Biochemist: Which surface of the bacterial transcription elongation factor GreA does this minibinder cover?

The target sequence: MGVQELYISQQGLENLKRELEELKQQRVEITEKIKDAREFGDLSENAEYQEAKTKQSFIEGRIEEIEATLKMAKVIDAKNNANGEISVGSTVVVDGTGREVTYQIVGSNEVSPEEGKISNESPLGVALMGHRAGDRVMVPMADGEEREYLIVKVS

The starting binder: MSPELRRMRKGFVEKAPIAGPSQNKLLLGALKEIIRELERSGQREAAERFRKLYESYKKMVERMQ

Structure prediction before any mutation:
């Protein structure tokens, strides 16, 4: 209900600042790409425009999350990997589509899907929390179905 | 629906389970823009498929909140 305190390592803080700068550069590039695509307005340009809008939404969301984290974060040392349960910071290998995918569970303000960093508040992140290698979890998908994910490895 | 649009739709389906709360709002916004553009271009079948996805995704997000 109130503001949650966010704790982060010194290295984590530096990584977020670096990522923020990279995202701001990407924002400039995607904005220009969207402006250029708007000028042409045909089917092939429409698909490129829609891909750019999707990327823009991820970039803007991530920037907002990092900025909020930087405003509220407190620097600490945190190590949470003692008993093989998935927690924030865990690296998890899952199989839900017939191939293995590696994710790292992070706080919502360190999310980077392109780097495999997913929020502990995402549907998959929520489903994984507290489980162990060998468990199977059901994850809601955008199309209204659920997908079973096998947890292959936790580190 | 074209291969490009099928790939794009699949992208939303696959991105939604890994998206955090703030990104859900932006992804739903992006879906609305895609639907609008498809309707403008007369691609009604594709627009309907994306609209069904939008409504399903919106319901998923509301259940998570």
């Amino acid at each position: 209900m109130g503001v949650q305190e966010l704790y982060i390592s010194q290295q984590g803080l530096e990584n977020l600042k670096r990522e923020l700068e990279e995202l701001k550069q990407q924002r400039v590039e995607i904005t220009e790409k969207i402006k250029d695509a708007r000028e042409f307005g045909d089917l092939s340009e429409n698909a490129e425009y829609q891909e750019a809008k999707t990327k823009q939404s991820f970039i803007e969301g991530r920037i907002e999350e990092i900025e909020a984290t930087l405003k509220m974060a407190k620097v600490i040392d945190a190590k949470n990997n003692a008993n093989g349960e998935i927690s924030v910071g865990s690296t998890v290998v899952v199989d839900g589509t017939g191939r293995e995918v590696t994710y790292q569970i992070v706080g919502s303000n360190e999310v980077s899907p392109e780097e495999g960093k997913i929020s502990n508040e995402s549907p998959l992140g929520v489903a994984l929390m507290g489980h162990r290698a060998g468990d199977r979890v059901m994850v809601p998908m955008a199309d209204g179905e659920e997908r079973e994910y096998l947890i292959v490895k936790v580190s | 629906m074209s291969p490009e649009l099928r790939r794009m739709r699949k992208g939303f389906v696959e991105k939604a389970p890994i998206a955090g709360p703030s990104q859900n709002k932006l992804l739903l916004g992006a879906l609305k823009e895609i639907i609008r553009e498809l309707e403008r271009s007369g691609q009604r079948e594709a627009a309907e498929r994306f609209r069904k996805l939008y409504e399903s995704y919106k319901k998923m997000v509301e259940r998570m909140q």

Structural biologist: Mainly a hydrophobic patch around GreA's Tyr103, Ile118, Pro123 and Leu124, plus the stretch from Pro140 to Gly144. The binder's first and third helices do most of the covering, and any residue numbered above 65 is the target's. All structures and outcomes here come from prediction and may not match real binding.

Biochemist: In the first round, how would Ser22→His, in helix 2, fare against the starting binder?

Structural biologist: It is predicted to bind better, and becomes the working design. Serine has no steady partner, while the longer histidine reaches target Glu64. Binder Ser56 loses its hydrogen bond to Gly144, though, so the source of the gain is uncertain.

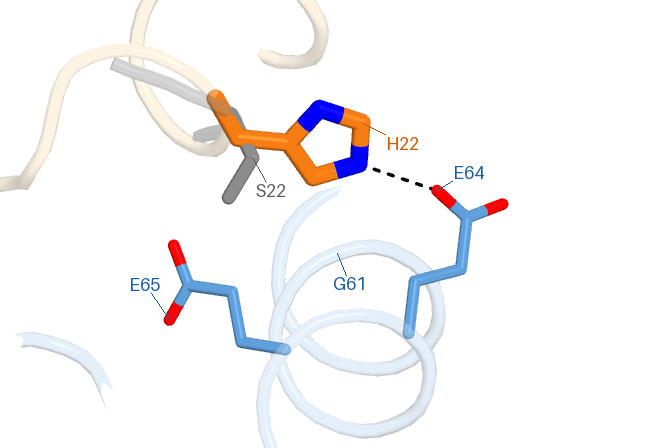
Ser22→His near target Gly61, Glu64 and Glu65, with the old side chain gray, the new one orange and target residues blue. Dashes in these pictures mark polar contacts in a single prediction; only those that persist from model to model count as bonds in the text.

Biochemist: Which way does affinity move with Pro17→Asn and Ile18→Met, both in helix 1?

Structural biologist: Sharply downward in the prediction. Asn17 keeps the backbone hydrogen bond to Leu124 and adds one to Ser122. Met18 gains a backbone bond to Ser119 but trades Tyr103 for Pro113. Perhaps the extra bonds cannot repay poorer hydrophobic packing, though either swap could be responsible.

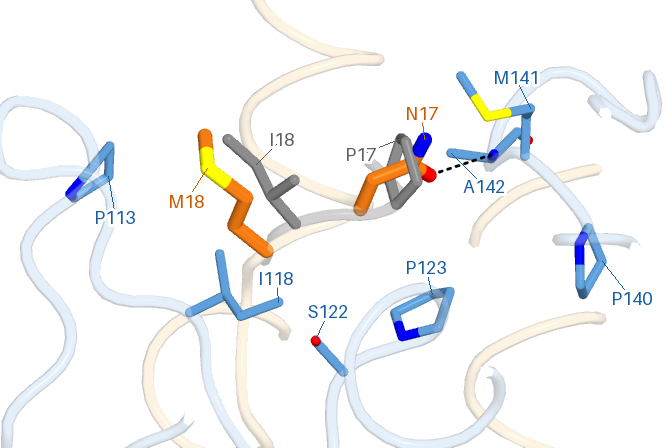
Pro17→Asn and Ile18→Met, with target Pro113, Ile118, Ser122 and Met141.

Biochemist: If I skipped Pro17→Ala with Glu33→Asn in helix 2, would I miss a better binder?

Structural biologist: The prediction says you would, so both enter the working design. Ala17 retains the Leu124 bond and Met141 contact, while Asn33 gives up a faint touch on target Lys53. The binder shifts, restoring Ser56's bond to Gly144 and bringing binder Met60 against Ala142. That reseating may help, but neither swap can be credited alone.

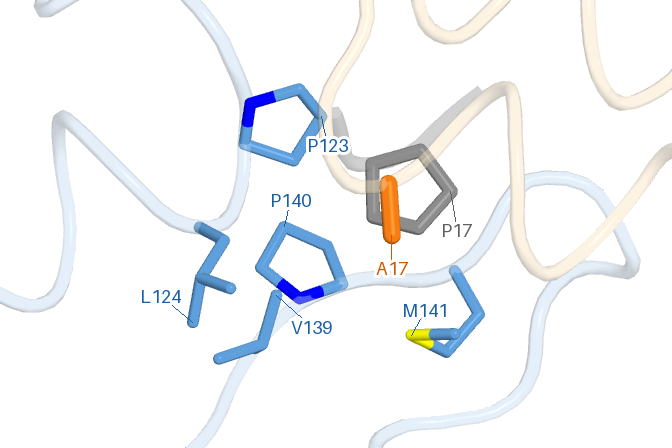
Pro17→Ala, with target Pro123, Leu124 and Met141.

Biochemist: True or false: Glu14→Trp in helix 1, with Gln23→Met in helix 2, weakens binding.

Structural biologist: True, as modelled. Trp14 lies against Tyr103, Met141 and Tyr149, but the glutamate's salt bridge to Arg147 disappears, and binder Ile18 leaves Leu124. Met23 loses a slight contact with Val111. The charge pair may be worth more than added hydrophobic surface.

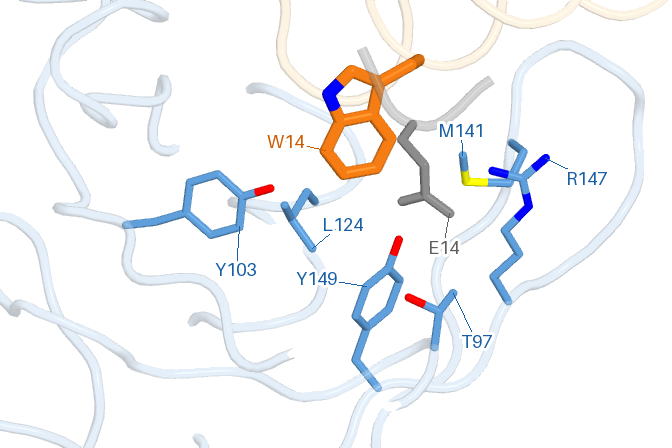
Glu14→Trp, with target Tyr103, Met141, Arg147 and Tyr149.

Biochemist: Is binding enhanced by Arg9→Tyr in helix 1, Gly20→Pro in the following loop and Lys59→Arg in helix 3?

Structural biologist: Yes, computed binding improves, and the working design takes all three. Tyr9 rests against Asp143, which arginine only grazed. Pro20 settles against Val111 and may stiffen the loop. Position 59 has no steady partner either way, so the first two are the likelier contributors.

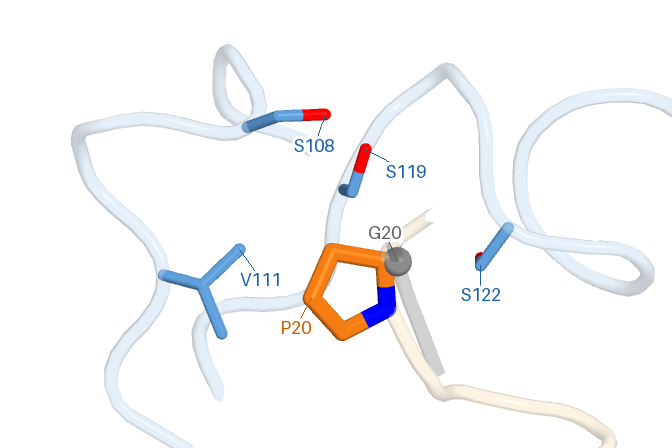
Gly20→Pro, with target Ser108, Val111, Ser119 and Ser122.

Biochemist: With Ala17→Phe and, in helix 3, Ser56→Trp, is binding tightened or loosened?

Structural biologist: Greatly loosened, by the look of the prediction, which finds no reliable placement for the binder. Ser56 had been hydrogen-bonding to the backbone of Ala142 and Gly144. Tryptophan lacks that hydroxyl and may not fit, though Phe17 adds bulk too.

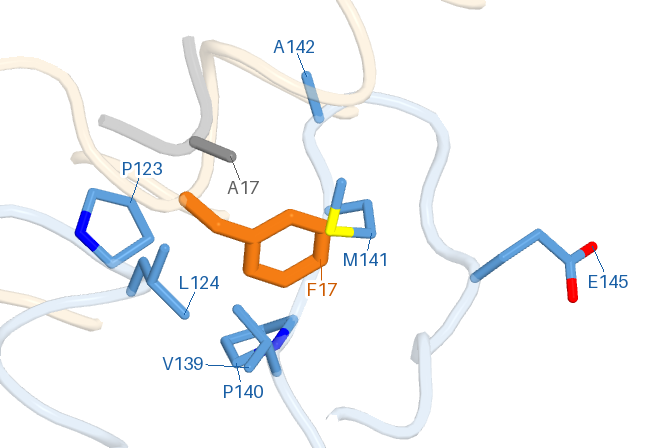
Ala17→Phe, overlaid on the earlier design's pose, with target Leu124, Val139 and Met141.

Biochemist: How would Ile18→Pro with Met64→Gln, near the end of helix 3, compare with the working design?

Structural biologist: Far worse is the expectation, with no trustworthy binding arrangement. Ile18 had nestled among Tyr103, Ile118 and Leu124, and Met64 against Pro123. Proline could distort the backbone and glutamine is polar, so both hydrophobic contacts may suffer.

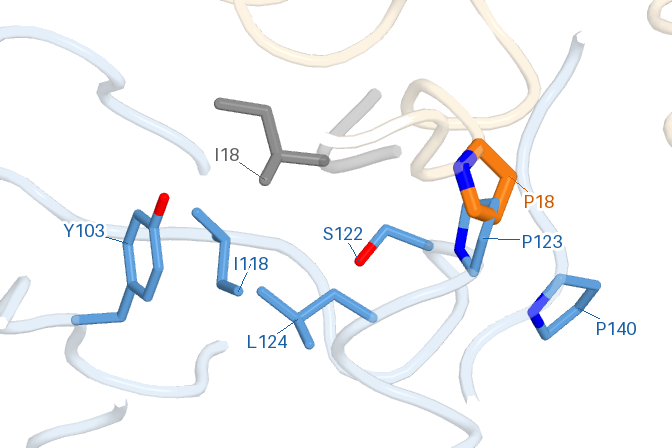
Ile18→Pro, overlaid on the earlier design's pose, with target Tyr103, Ile118 and Leu124.

Biochemist: Where does affinity go with Phe12→Ser in helix 1 and His22→Asp?

Structural biologist: Predicted affinity falls. Phe12 had covered Ala142, which serine no longer reaches. His22, by now only brushing Ser108, gives way to an aspartate without a steady partner, and Ser56's bond to Gly144 goes. Losing the aromatic cover is a plausible cause.

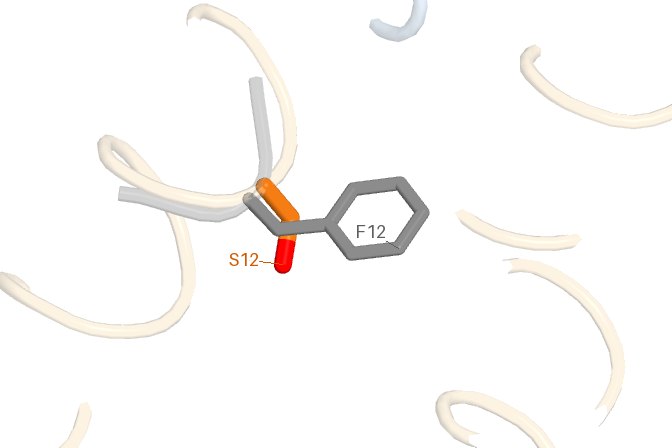
Phe12→Ser, with the old binder laid onto the new pose and no target residue close enough to draw.

Biochemist: Would passing over Lys15→Met in helix 1 and Asn24→Glu in helix 2 cost me a better binder?

Structural biologist: No, binding is expected to decline. Neither position holds the target before or after, so contacts don't explain it.

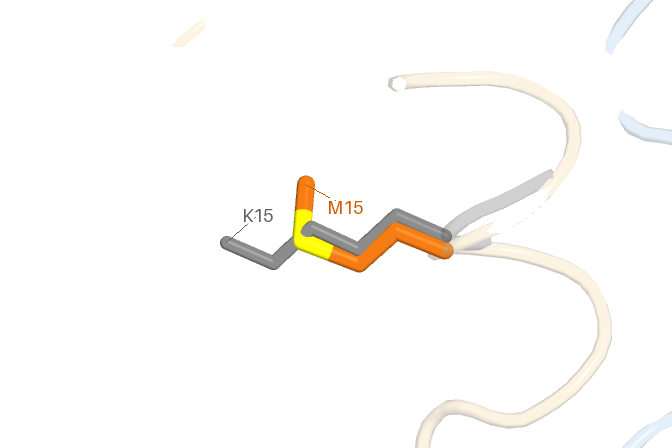
Lys15→Met, with no target residue near enough to show.

Biochemist: True or false: Ile18→Tyr with His22→Gln makes a weaker binder.

Structural biologist: True, according to the prediction. Tyr18 keeps Ile118 but exchanges Tyr103 and Leu124 for Pro113, much as methionine strayed earlier. Gln22 only skims Ser108 and Glu121. Isoleucine's compact, branched shape probably suits this patch better.

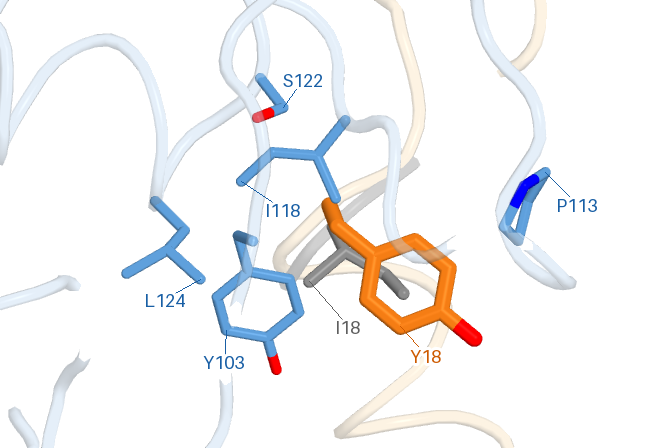
Ile18→Tyr, with target Tyr103, Pro113, Ile118 and Leu124.

Biochemist: Does Ala16→Leu alone, in helix 1, enhance binding?

Structural biologist: No, predicted binding is greatly diminished. Alanine lightly touches Pro123 and Ala142, whereas leucine presses against Ala142. The contacts show no clear cause, but there may be too little room for a larger side chain.

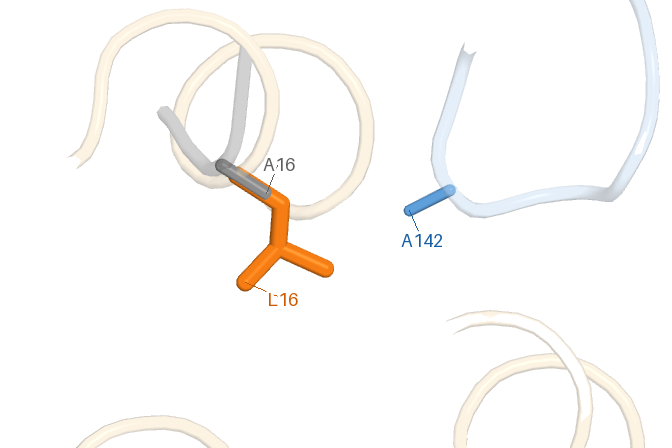
Ala16→Leu beside target Ala142, with the old binder laid onto the new pose.

Biochemist: Does His22→Tyr tighten or loosen the interaction?

Structural biologist: Seemingly neither, as modelled, so histidine stays. Tyrosine makes fuller contact with Ser108, but a ring against a small polar residue apparently adds little.

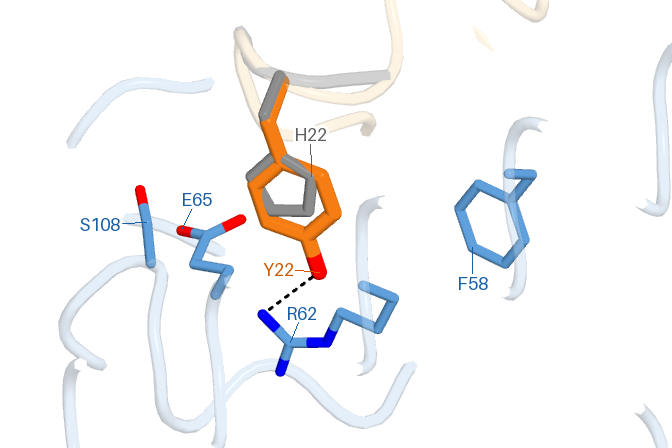
His22→Tyr near target Phe58, Arg62, Glu65 and Ser108, with the old binder laid onto the new pose.

Biochemist: How would the binder fare carrying Val13→Trp and Glu14→Pro in helix 1, plus Ser56→Arg?

Structural biologist: Likely far worse, and the model cannot place it with confidence. Val13 had fitted against Met141 and Asp143, where tryptophan may be too large. Proline cannot pair with Arg147 and tends to break helices, while arginine removes the Ser56 hydroxyl. Any of these could be decisive.

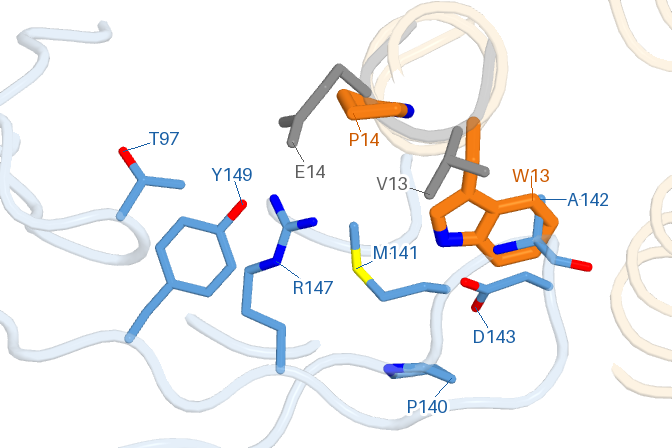
Val13→Trp and Glu14→Pro, overlaid on the earlier design's pose, with target Met141, Asp143 and Arg147.

Biochemist: Which way does affinity move with Leu5→Ala and Lys10→Phe in helix 1, plus His22→Ser?

Structural biologist: Computed affinity stays about level, and the working design is unchanged. Positions 5 and 10 have no steady target contact, and Ser22 loses only the faint touch on Ser108. Histidine's early advantage may no longer matter in this setting.

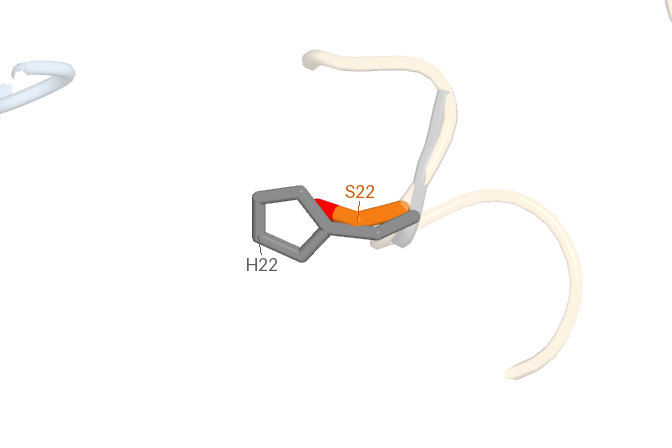
His22→Ser, with the old binder laid onto the new pose and no target residue within drawing range.

Biochemist: Suppose I leave out the round combining Tyr9→Asn, Ala17→Phe and Pro20→Ser. Do I miss a better binder?

Structural biologist: No, it is predicted to bind less well. Asn9 lets go of Asp143, Ser20 leaves Val111, and Ser56's bond to Gly144 is lost. Phe17 keeps the Leu124 backbone bond and reaches Val139 and Tyr149. Since it can be accommodated, Trp56 looks the likelier cause of the earlier lost placement.

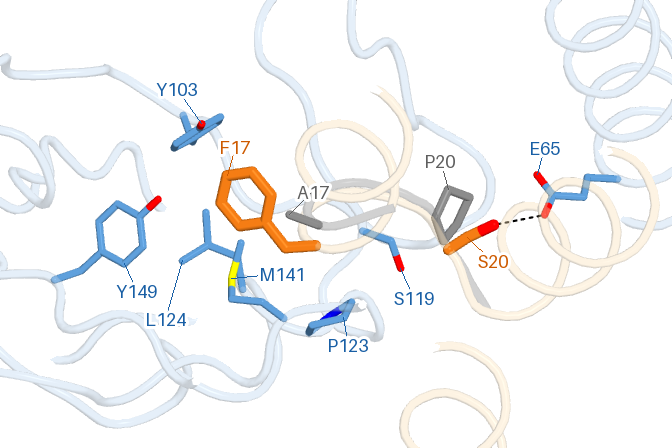
Ala17→Phe and Pro20→Ser near target Ser119, Leu124, Met141 and Tyr149, with the old binder laid onto the new pose.

Biochemist: True or false: Pro21→Phe, in helix 2, weakens binding.

Structural biologist: False; predicted binding hardly shifts, and proline stays. Phenylalanine keeps the Glu121 contact, adds a backbone bond to it, and spreads over Ser122, Pro123 and Val126. Losing proline's rigidity might offset those gains.

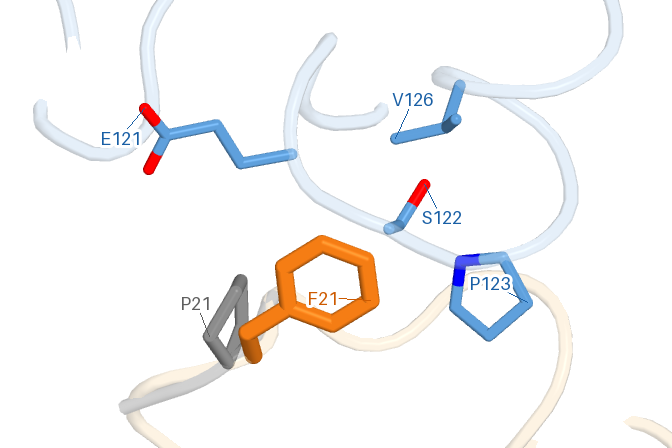
Pro21→Phe near target Glu121, Ser122, Pro123 and Val126, with the old binder laid onto the new pose.

Biochemist: Which design comes out best overall?

Structural biologist: The one carrying Arg9→Tyr, Pro17→Ala, Gly20→Pro, Ser22→His, Glu33→Asn and Lys59→Arg. It is predicted to bind far better than the start, with a confidently modelled interface.

Its sequence: MSPELRRMYKGFVEKAAIAPPHQNKLLLGALKNIIRELERSGQREAAERFRKLYESYKRMVERMQ

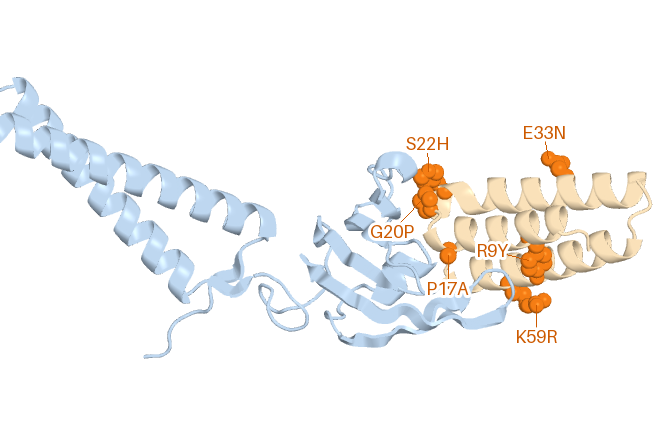
The final complex, with the target pale blue, the binder pale orange and side chains that differ from the start as orange spheres.

Biochemist: So what does GreA want from a binder?

Structural biologist: The predictions favor a snug hydrophobic fit supported by backbone hydrogen bonds. In helix 1, that means aromatics at 9 and 12 against Asp143 and Ala142, compact Val13 against Met141, and small alanines at 16 and 17, the latter bonding through its backbone to Leu124. Branched Ile18 suits the Tyr103, Ile118 and Leu124 patch, acidic Glu14 pairs with Arg147, and loop Pro20 meets Val111.

In helix 3, they favor Ser56's small hydroxyl against the backbone of Ala142 and Gly144, with Leu53, Tyr57 and Met60 around Ala142, and Met64 on Pro123. Positions 21 and 22 allow some variety.

They disfavor leucine at 16 most clearly. From combined swaps, they also argue against bulk at 13 or 56, proline at 14 or 18, replacing Ile18 and losing the salt bridge. Extra contacts alone do not ensure better predicted binding.